# Mutating a nanobody against a bacterial peptidyl-prolyl cis-trans isomerase

Target isomerase: MGKAIQFEDLRPGNGPTAERGHTVTIRYTGFLNRGDKFQENITATFRLGSREVIPGLAYGVEGMRVGGLRRVRVGPHLAYGAAGVPGLIPPNAVLIFEVELLETEEP

Starting nanobody: QVQLQESGGGLVQAGGSLRLSCAASGRTFSDFSAGWFRQAPGKEREFVAAINWNGGSTYDADSVKGRFAISRDNAKNTVYLQMNSLKPEDTAVYYCAAVNLIPRGSGLEAFKYWGQGTQVTVSS

Folding the sequences together gives this model.
Amino acid sequence: MGKAIQFEDLRPGNGPTAERGHTVTIRYTGFLNRGDKFQENITATFRLGSREVIPGLAYGVEGMRVGGLRRVRVGPHLAYGAAGVPGLIPPNAVLIFEVELLETEEP
Amino acid sequence: QVQLQESGGGLVQAGGSLRLSCAASGRTFSDFSAGWFRQAPGKEREFVAAINWNGGSTYDADSVKGRFAISRDNAKNTVYLQMNSLKPEDTAVYYCAAVNLIPRGSGLEAFKYWGQGTQVTVSS
């Protein structure tokens, strides 16, 4: 199976740590495994621990500190699986995210 | 947070053309990839075409390849579907949809924002 999620901090943050239950705001760019961007420089806000976003991205954001930049590799089982997203994400795609944590806020 | 409104549907003779528009409001549409889907009576909603967030790549379903073209104008927050060489089999309600590609759900469920649809009827 290999690892379903892998990540590497490209820049550690100095601010508060994102923890389960927090509402986080991130800026991200997403890539297919071949390097093609499927979205770029998108800001999103969601609660860690909710089911709002794909699990691999949520897992990758947990533990980041504000100001940090992290590359997250998400296997298909933690993303869009065999179905993919028509016309945008192929079946069984591995996704790569470059994520900056902009803000984290306790509930 | 984005609301989508389709327009441009109507009745057209086989062999004719229509251009559908999908106007977005709320958030900037350039943050989203978009697609067109259609649903004929008694059938499942099916994928027609998709376009990435900046318009740099598109993908068309085999059934419409060469006849339909998706495009976008991010300055106008609008996505288009140019439909040429229309056939009676293209008769359906056409839906615009958008996705920022992090929400849960695969297949059609990944698209979290949908318009109300516009009817296209192609007479023989």
């Amino acid at each position: 199976m290999g690892k379903a999620i892998q990540f590497e901090d490209l820049r550690p943050g100095n601010g508060p740590t994102a923890e389960r239950g927090h509402t986080v705001t991130i800026r991200y760019t997403g890539f297919l495994n071949r390097g093609d961007k499927f979205q770029e420089n998108i800001t999103a806000t969601f609660r860690l621990g909710s089911r709002e976003v794909i699990p691999g991205l949520a897992y990758g954001v947990e533990g980041m500190r504000v100001g940090g930049l992290r590359r997250v590799r998400v296997g298909p089982h933690l993303a869009y699986g065999a179905a993919g997203v028509p016309g945008l994400i192929p079946p069984n795609a591995v996704l790569i995210f470059e994520v900056e944590l902009l803000e984290t806020e306790e509930p | 947070q984005v609301q989508l409104q389709e327009s441009g549907g109507g009745l057209v003779q086989a062999g004719g053309s229509l251009r559908l528009s999908c106007a977005a409001s709320g958030r900037t549409f350039s943050d989203f990839s978009a697609g067109w889907f259609r649903q004929a009576p008694g059938k499942e909603r099916e994928f027609v075409a998709a376009i990435n967030w900046n318009g740099g790549s598109t993908y068309d379903a085999d059934s419409v390849k060469g006849r339909f073209a998706i495009s976008r104008d991010n300055a106008k927050n609008t996505v288009y579907l140019q439909m040429n060489s229309l056939k009676p089999e293209d008769t359906a309600v056409y839906y615009c949809a958008a996705v920022n590609l992090i929400p849960r759900g695969s297949g059609l469920e990944a698209f979290k924002y949908w318009g109300q649809g516009t009817q296209v009827t192609v007479s023989s």

The site centres on a hydrophobic pocket lined by target residues Y28, V53, I54, L57, Y80 and F97. Around it lie the target's strand residues F38 to A44, a loop carrying R51 and E52, and a loop running from Y80 to I89. The binder reaches into the pocket with CDR3, while CDR1, CDR2 and framework residue F47 meet the surrounding surface. Numbering is sequential along each chain and follows no antibody scheme.

All structures here, and all verdicts on binding, are computed rather than measured. Each mutant is made from, and compared with, the best design so far, called the template.

## D31->T

Would the D31->T mutant bind the target better or worse than the template?

Prediction: Neither; about the same. In CDR1, threonine rests against target I42 just as aspartate does, suggesting that this contact needs no negative charge. The template keeps D31.

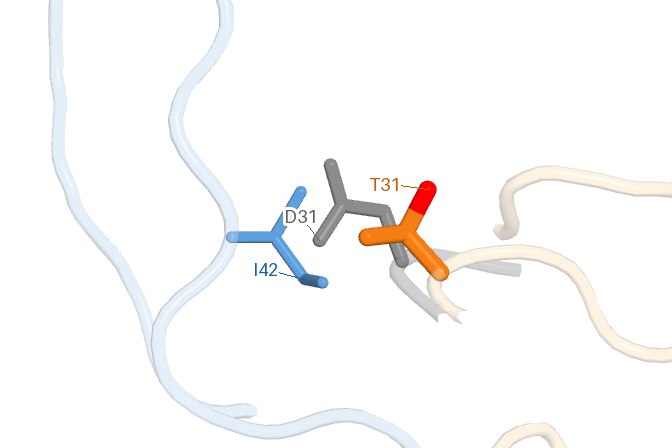
D31->T beside target I42, with the old side chain in gray, the new one in orange and target residues in blue. In every panel, a dashed line is a polar contact in that particular model; the text counts only contacts that most of the models share.

## L101->Y

Is L101->Y expected to enhance or reduce affinity?

Prediction: Expected to enhance it. This CDR3 leucine touches target F38, V85, L88 and I89. Tyrosine trades V85 for Q39 and Y80 and keeps the backbone hydrogen bond to Y80. The broader ring may suit this aromatic patch in the present loop, although binder I102 and P103 lose their bonds to target Y80, and I102 leaves target F97. This mutant becomes the template.

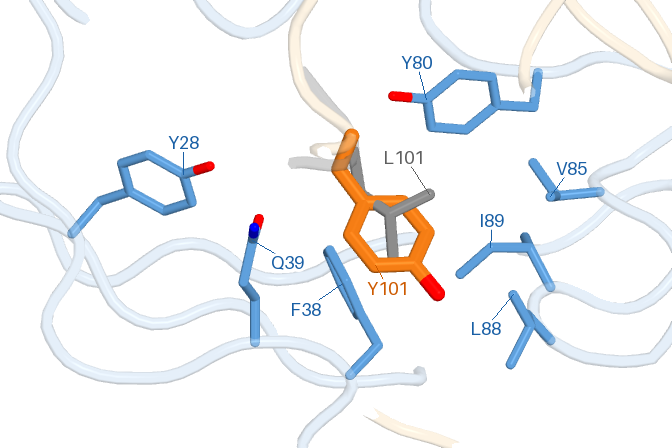
L101->Y among target F38, Q39, Y80, V85, L88 and I89.

## P103->N

Assume P103->N is introduced. Is binding predicted to drop?

Prediction: Yes, it is predicted to drop. The CDR3 proline only grazes target E52, V53, I54 and Y80. With asparagine, binder positions 102 and 103 both regain backbone hydrogen bonds to Y80, but binder Y101 stops leaning on it. A small polar side chain may be a poor match for these partly nonpolar surroundings. P103 stays.

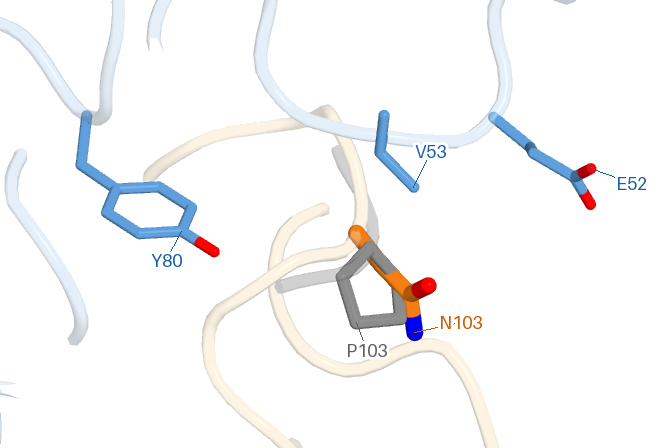
P103->N near target E52, V53 and Y80.

## P103->L

What happens to binding in the P103->L mutant?

Prediction: It likely goes up. Where proline makes only glancing contact, leucine settles against target E52 and hydrogen-bonds through its backbone to target Y80. Binder I102 also reaches target F46, while binder Y101 loses its bond to Y80. Since asparagine makes the same backbone bond at 103, the larger nonpolar side chain is the likelier source of the gain. L103 is carried forward.

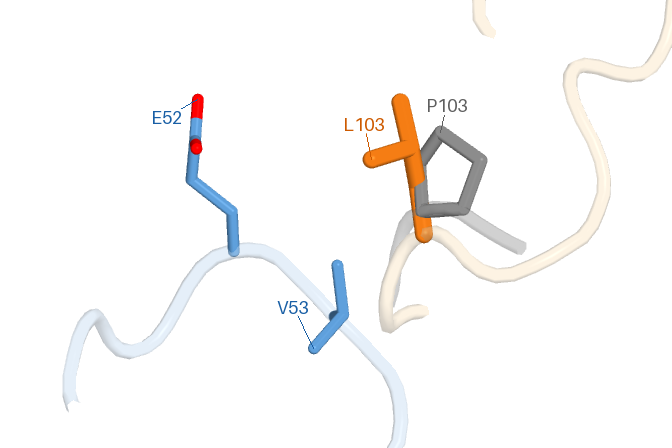
P103->L beside target E52 and V53.

## R104->H

True or false: R104->H would cost the binder some of its binding.

Prediction: True, and the computed loss is large. Despite the like charge of target R51, this CDR3 arginine lies along R51, V53 and P55 and hydrogen-bonds to the backbones of R51 and V53. Histidine retains only the P55 contact and a backbone pairing with target E52, probably because it lacks arginine's reach and array of hydrogen-bond donors. R104 stays.

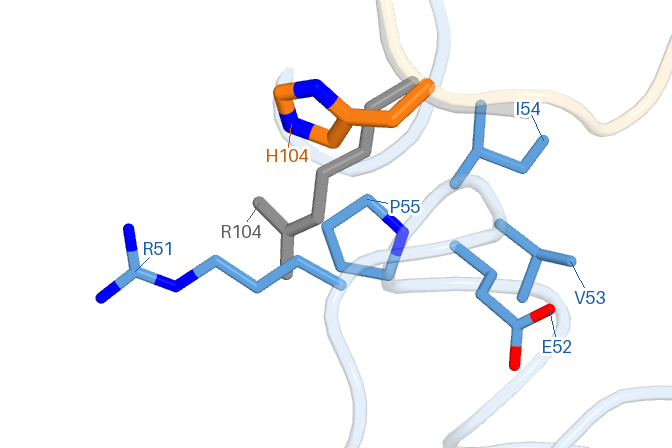
R104->H against target residues R51 to P55.

## Y101->L

Would the Y101->L mutant bind better or worse than the template?

Prediction: Neither; about the same. Tyrosine here touches target F38, Y80 and I89. Leucine keeps F38 and I89, adds V85 and L88, and meets Y80 through a backbone hydrogen bond. With binder L103 present, tyrosine's earlier advantage is no longer evident, but the template retains Y101.

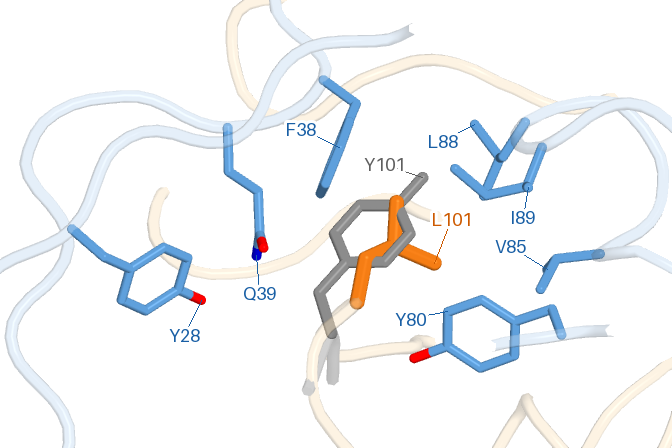
Y101->L among target F38, Y80, V85, L88 and I89.

## S33->E

Is S33->E expected to enhance or reduce affinity?

Prediction: Expected to reduce it sharply. The CDR1 serine sits against target L88, and glutamate extends to target F38 as well. Both are hydrophobic, so the carboxylate probably loses contact with water and finds no partner in return. S33 stays.

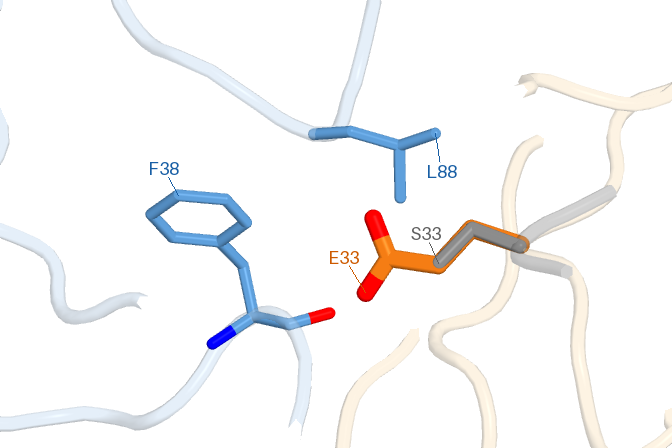
S33->E beside target F38 and L88.

## G107->Y

Assume G107->Y is introduced. Is binding predicted to drop?

Prediction: Yes, steeply. This CDR3 glycine forms a backbone-to-backbone hydrogen bond with target G84. The tyrosine mutant cannot be placed reliably on the target, so its contacts are unknown. Plausibly, so close an approach leaves no room for a ring. G107 stays.

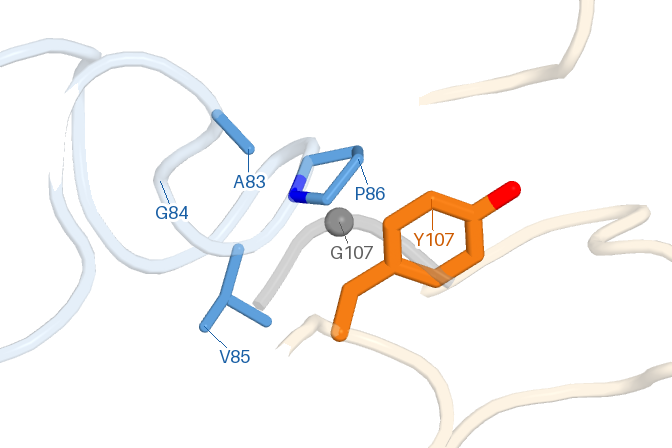
G107->Y by target A83, G84, V85 and P86.

## V99->F

What happens to binding in the V99->F mutant?

Prediction: It likely goes down. Early in CDR3, valine just brushes target V85 and L88, whereas phenylalanine presses on both and on Y80 and I89. Meanwhile, packing is lost between binder Y101 and target Y80, and between binder F111 and target P86. The ring may gain its contacts by crowding its neighbours. V99 stays.

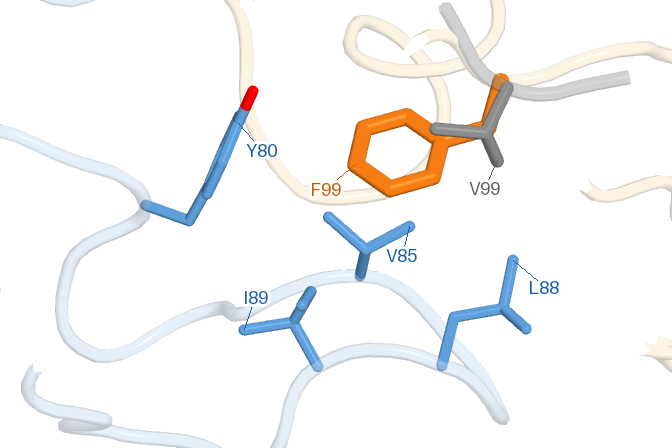
V99->F among target Y80, V85, L88 and I89.

## I102->Y

True or false: I102->Y would cost the binder some of its binding.

Prediction: True, binding is expected to weaken. This CDR3 isoleucine fills the pocket, touching target Y28, F46, V53, L57 and F97. Tyrosine keeps the backbone bond with target I54 and reaches A44, but gives up V53, L57 and F97. A flat ring with a polar tip seems to fit less well than a branched aliphatic chain. I102 stays.

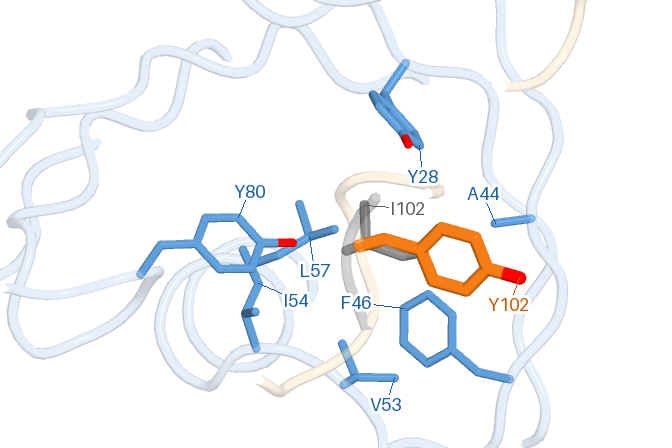
I102->Y among target Y28, A44, F46, V53, I54 and L57.

## D31->N, N100->F, Y101->L and L108->E

Would a mutant combining D31->N, N100->F, Y101->L and L108->E bind better or worse than the template?

Prediction: Better. In CDR3, N100 has no stable partner, while F100 covers the nonpolar target residues I42 and A44. Binder L101 keeps tyrosine's contacts, adds target V85 and forms backbone hydrogen bonds to target Y28 and Q39. In CDR1, N31 stays on target I42 but loses a backbone bond to Q39. Binder position 108 hardly meets target P86 before or after.

The new hydrophobic contact is a plausible contributor, but no single mutation can be credited. All four enter the template.

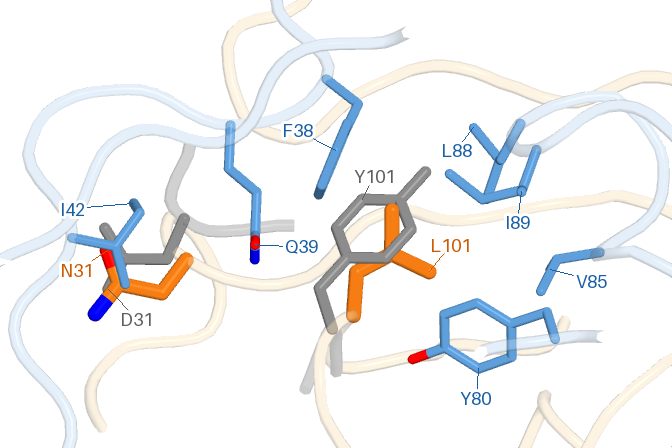
Y101->L and D31->N with target F38, Q39, I42, Y80, V85 and I89.

## L101->Y

Is L101->Y expected to enhance or reduce affinity in this template?

Prediction: Expected to reduce it greatly. Tyrosine touches target F38, Q39, Y80 and I89, but lacks leucine's V85 contact and its backbone bonds to Y28 and Q39. Binder F100 also comes away from target I42 and A44. The two adjacent rings may compete for position, which would explain why a once helpful mutation now hurts. L101 stays.

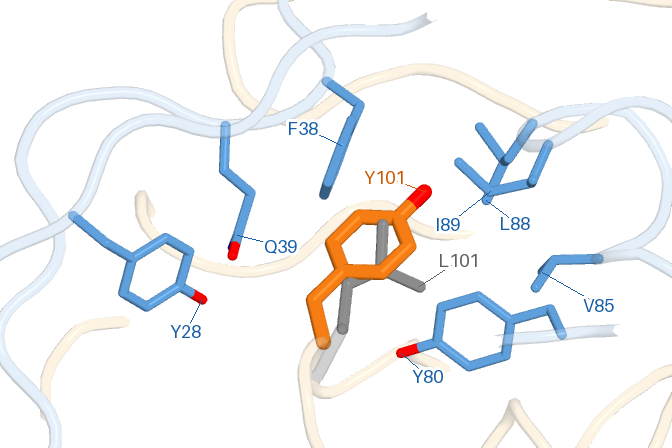
L101->Y among target Y28, F38, Q39, Y80, V85 and I89.

## I102->P

Assume I102->P is introduced. Is binding predicted to drop?

Prediction: Yes, by a wide margin. Proline keeps the hydrogen bonds with target I54 and Y80 and most pocket contacts, exchanging V53 for I54. However, binder F100 loses target I42 and A44, and binder L101 loses target V85. Proline's constrained backbone may distort the preceding stretch of CDR3. I102 stays.

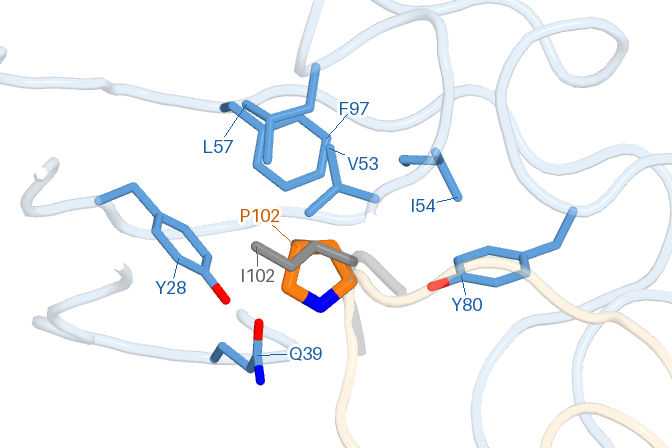
I102->P among target Y28, V53, I54, L57, Y80 and F97.

## N31->L, S33->Y, R104->K and F111->M

What happens to binding when N31->L, S33->Y, R104->K and F111->M are combined?

Prediction: It likely falls a long way. In the template's CDR1, N31 touches target I42 and S33 touches target L88. In its CDR3, R104 bonds to the target backbone at R51 and V53, and F111 covers target V85, P86 and L88. The mutant yields no dependable model of the complex, so the loss cannot be traced to any one contact or mutation. None is kept.

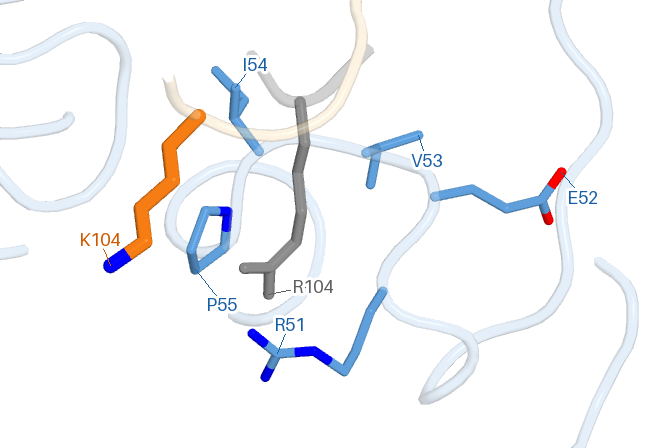
R104->K near target R51 to P55, with the mutant laid onto the template's pose.

## A50->V

True or false: A50->V would cost the binder some of its binding.

Prediction: False; binding is expected to hold. Either residue at this CDR2 position meets target G87 and L88. The extra bulk appears tolerable, though binder F47 loses G87 and binder F111 loses L88. The template keeps A50.

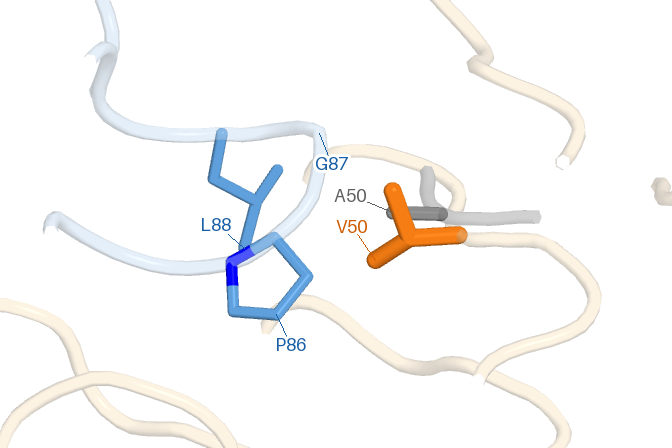
A50->V beside target P86, G87 and L88.

## S106->L

Would the S106->L mutant bind better or worse than the template?

Prediction: Neither; about the same. Serine and leucine at this CDR3 position both lie against target Y80. The larger side chain finds no additional partner, which may be why it adds nothing. S106 stays.

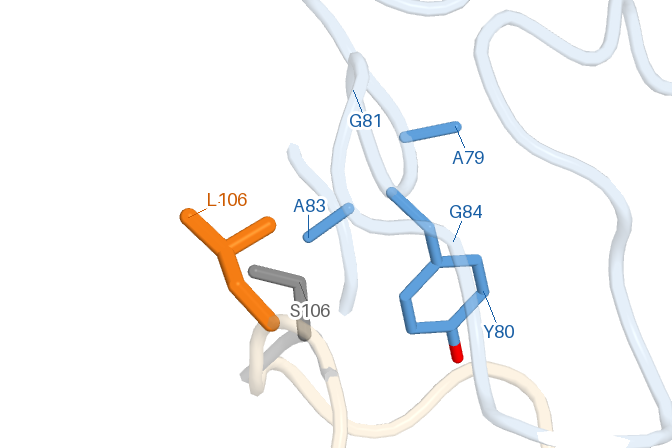
S106->L near target A79, Y80, G81, A83 and G84.

## L103->Y

Is L103->Y expected to enhance or reduce affinity?

Prediction: Expected to do neither. Tyrosine preserves leucine's backbone bond to target Y80 and adds contact with target E52 and V53, while binder F100 loses target A44. These shifts may cancel, and the position seems to accept either large side chain. L103 stays.

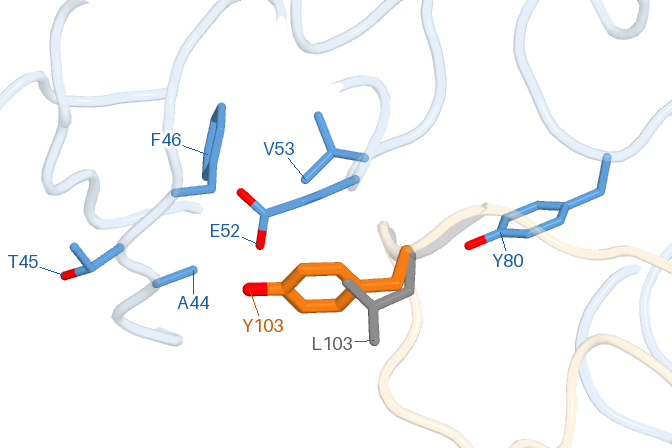
L103->Y near target A44, F46, E52, V53 and Y80.

## Y59->N

Assume Y59->N is introduced. Is binding predicted to drop?

Prediction: No, it is predicted to stay level. Like the CDR2 tyrosine, asparagine touches target G87, and it adds a hydrogen bond to that residue's backbone. Binder F111 loses target P86, possibly offsetting the new bond. Y59 stays.

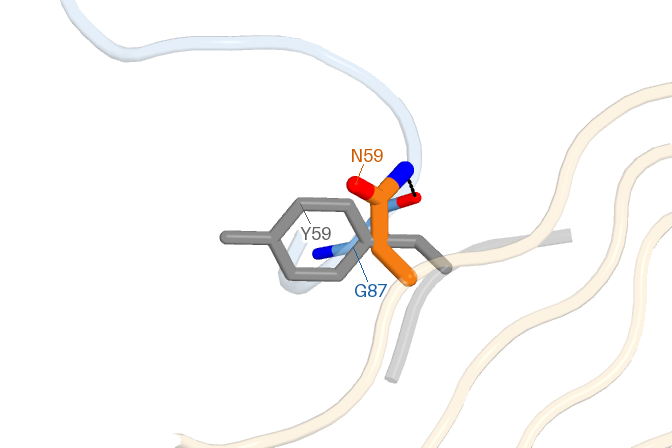
Y59->N beside target G87.

## G105->A

What happens to binding in the G105->A mutant?

Prediction: It likely goes down. Neither residue at this CDR3 position does more than skim target Y80. Binder S106 gains a hydrogen bond to the Y80 backbone, but binder R104 loses its bonds to target R51 and V53. Glycine probably permits a loop shape that aims the arginine at its partners. G105 stays.

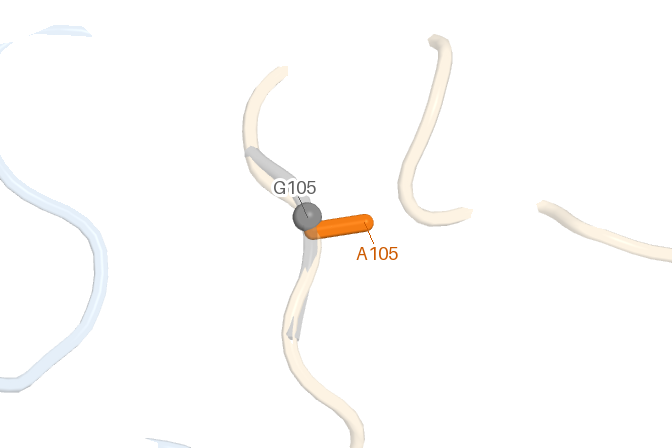
G105->A, with no target residue near enough to be drawn.

## The resulting design

The best design overall carries D31->N, N100->F, P103->L and L108->E, with position 101 back at leucine. It is predicted to bind far better than the starting nanobody, and its interface is modelled with confidence.

Final sequence: QVQLQESGGGLVQAGGSLRLSCAASGRTFSNFSAGWFRQAPGKEREFVAAINWNGGSTYDADSVKGRFAISRDNAKNTVYLQMNSLKPEDTAVYYCAAVFLILRGSGEEAFKYWGQGTQVTVSS

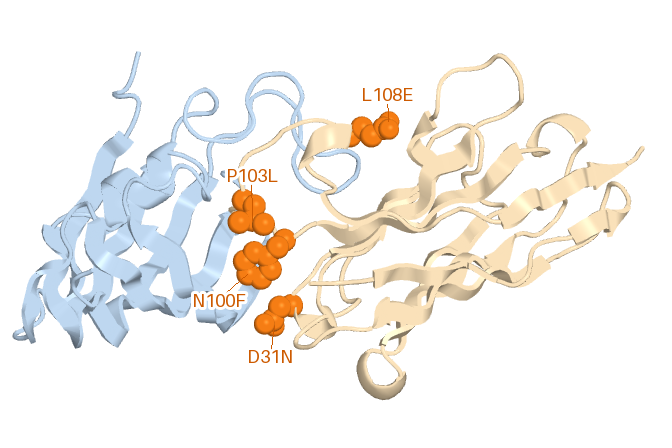
The whole final complex, with the target in pale blue, the binder in pale orange and side chains that differ from the start as orange spheres.

## What does this target want from a binder?

The predictions favor a hydrophobic run in CDR3. Binder I102 fills the pocket and pairs with the backbone of target I54, while leucine or tyrosine suits position 103. Binder F100 covers target I42 and A44, though its benefit is never tested alone. With F100 present, position 101 favors leucine over tyrosine. The run is best followed by R104, which hydrogen-bonds to the target backbone, and by glycines at 105 and 107.

Binder positions 31, 50, 59 and 106 each tolerate the single substitution tried, without predicted gain. The predictions disfavor glutamate at 33, bulky rings at 99 or 107, tyrosine or proline at 102, asparagine at 103, histidine at 104 and alanine at 105. Above all, they favor side chains that fit without disturbing their neighbours in the loop.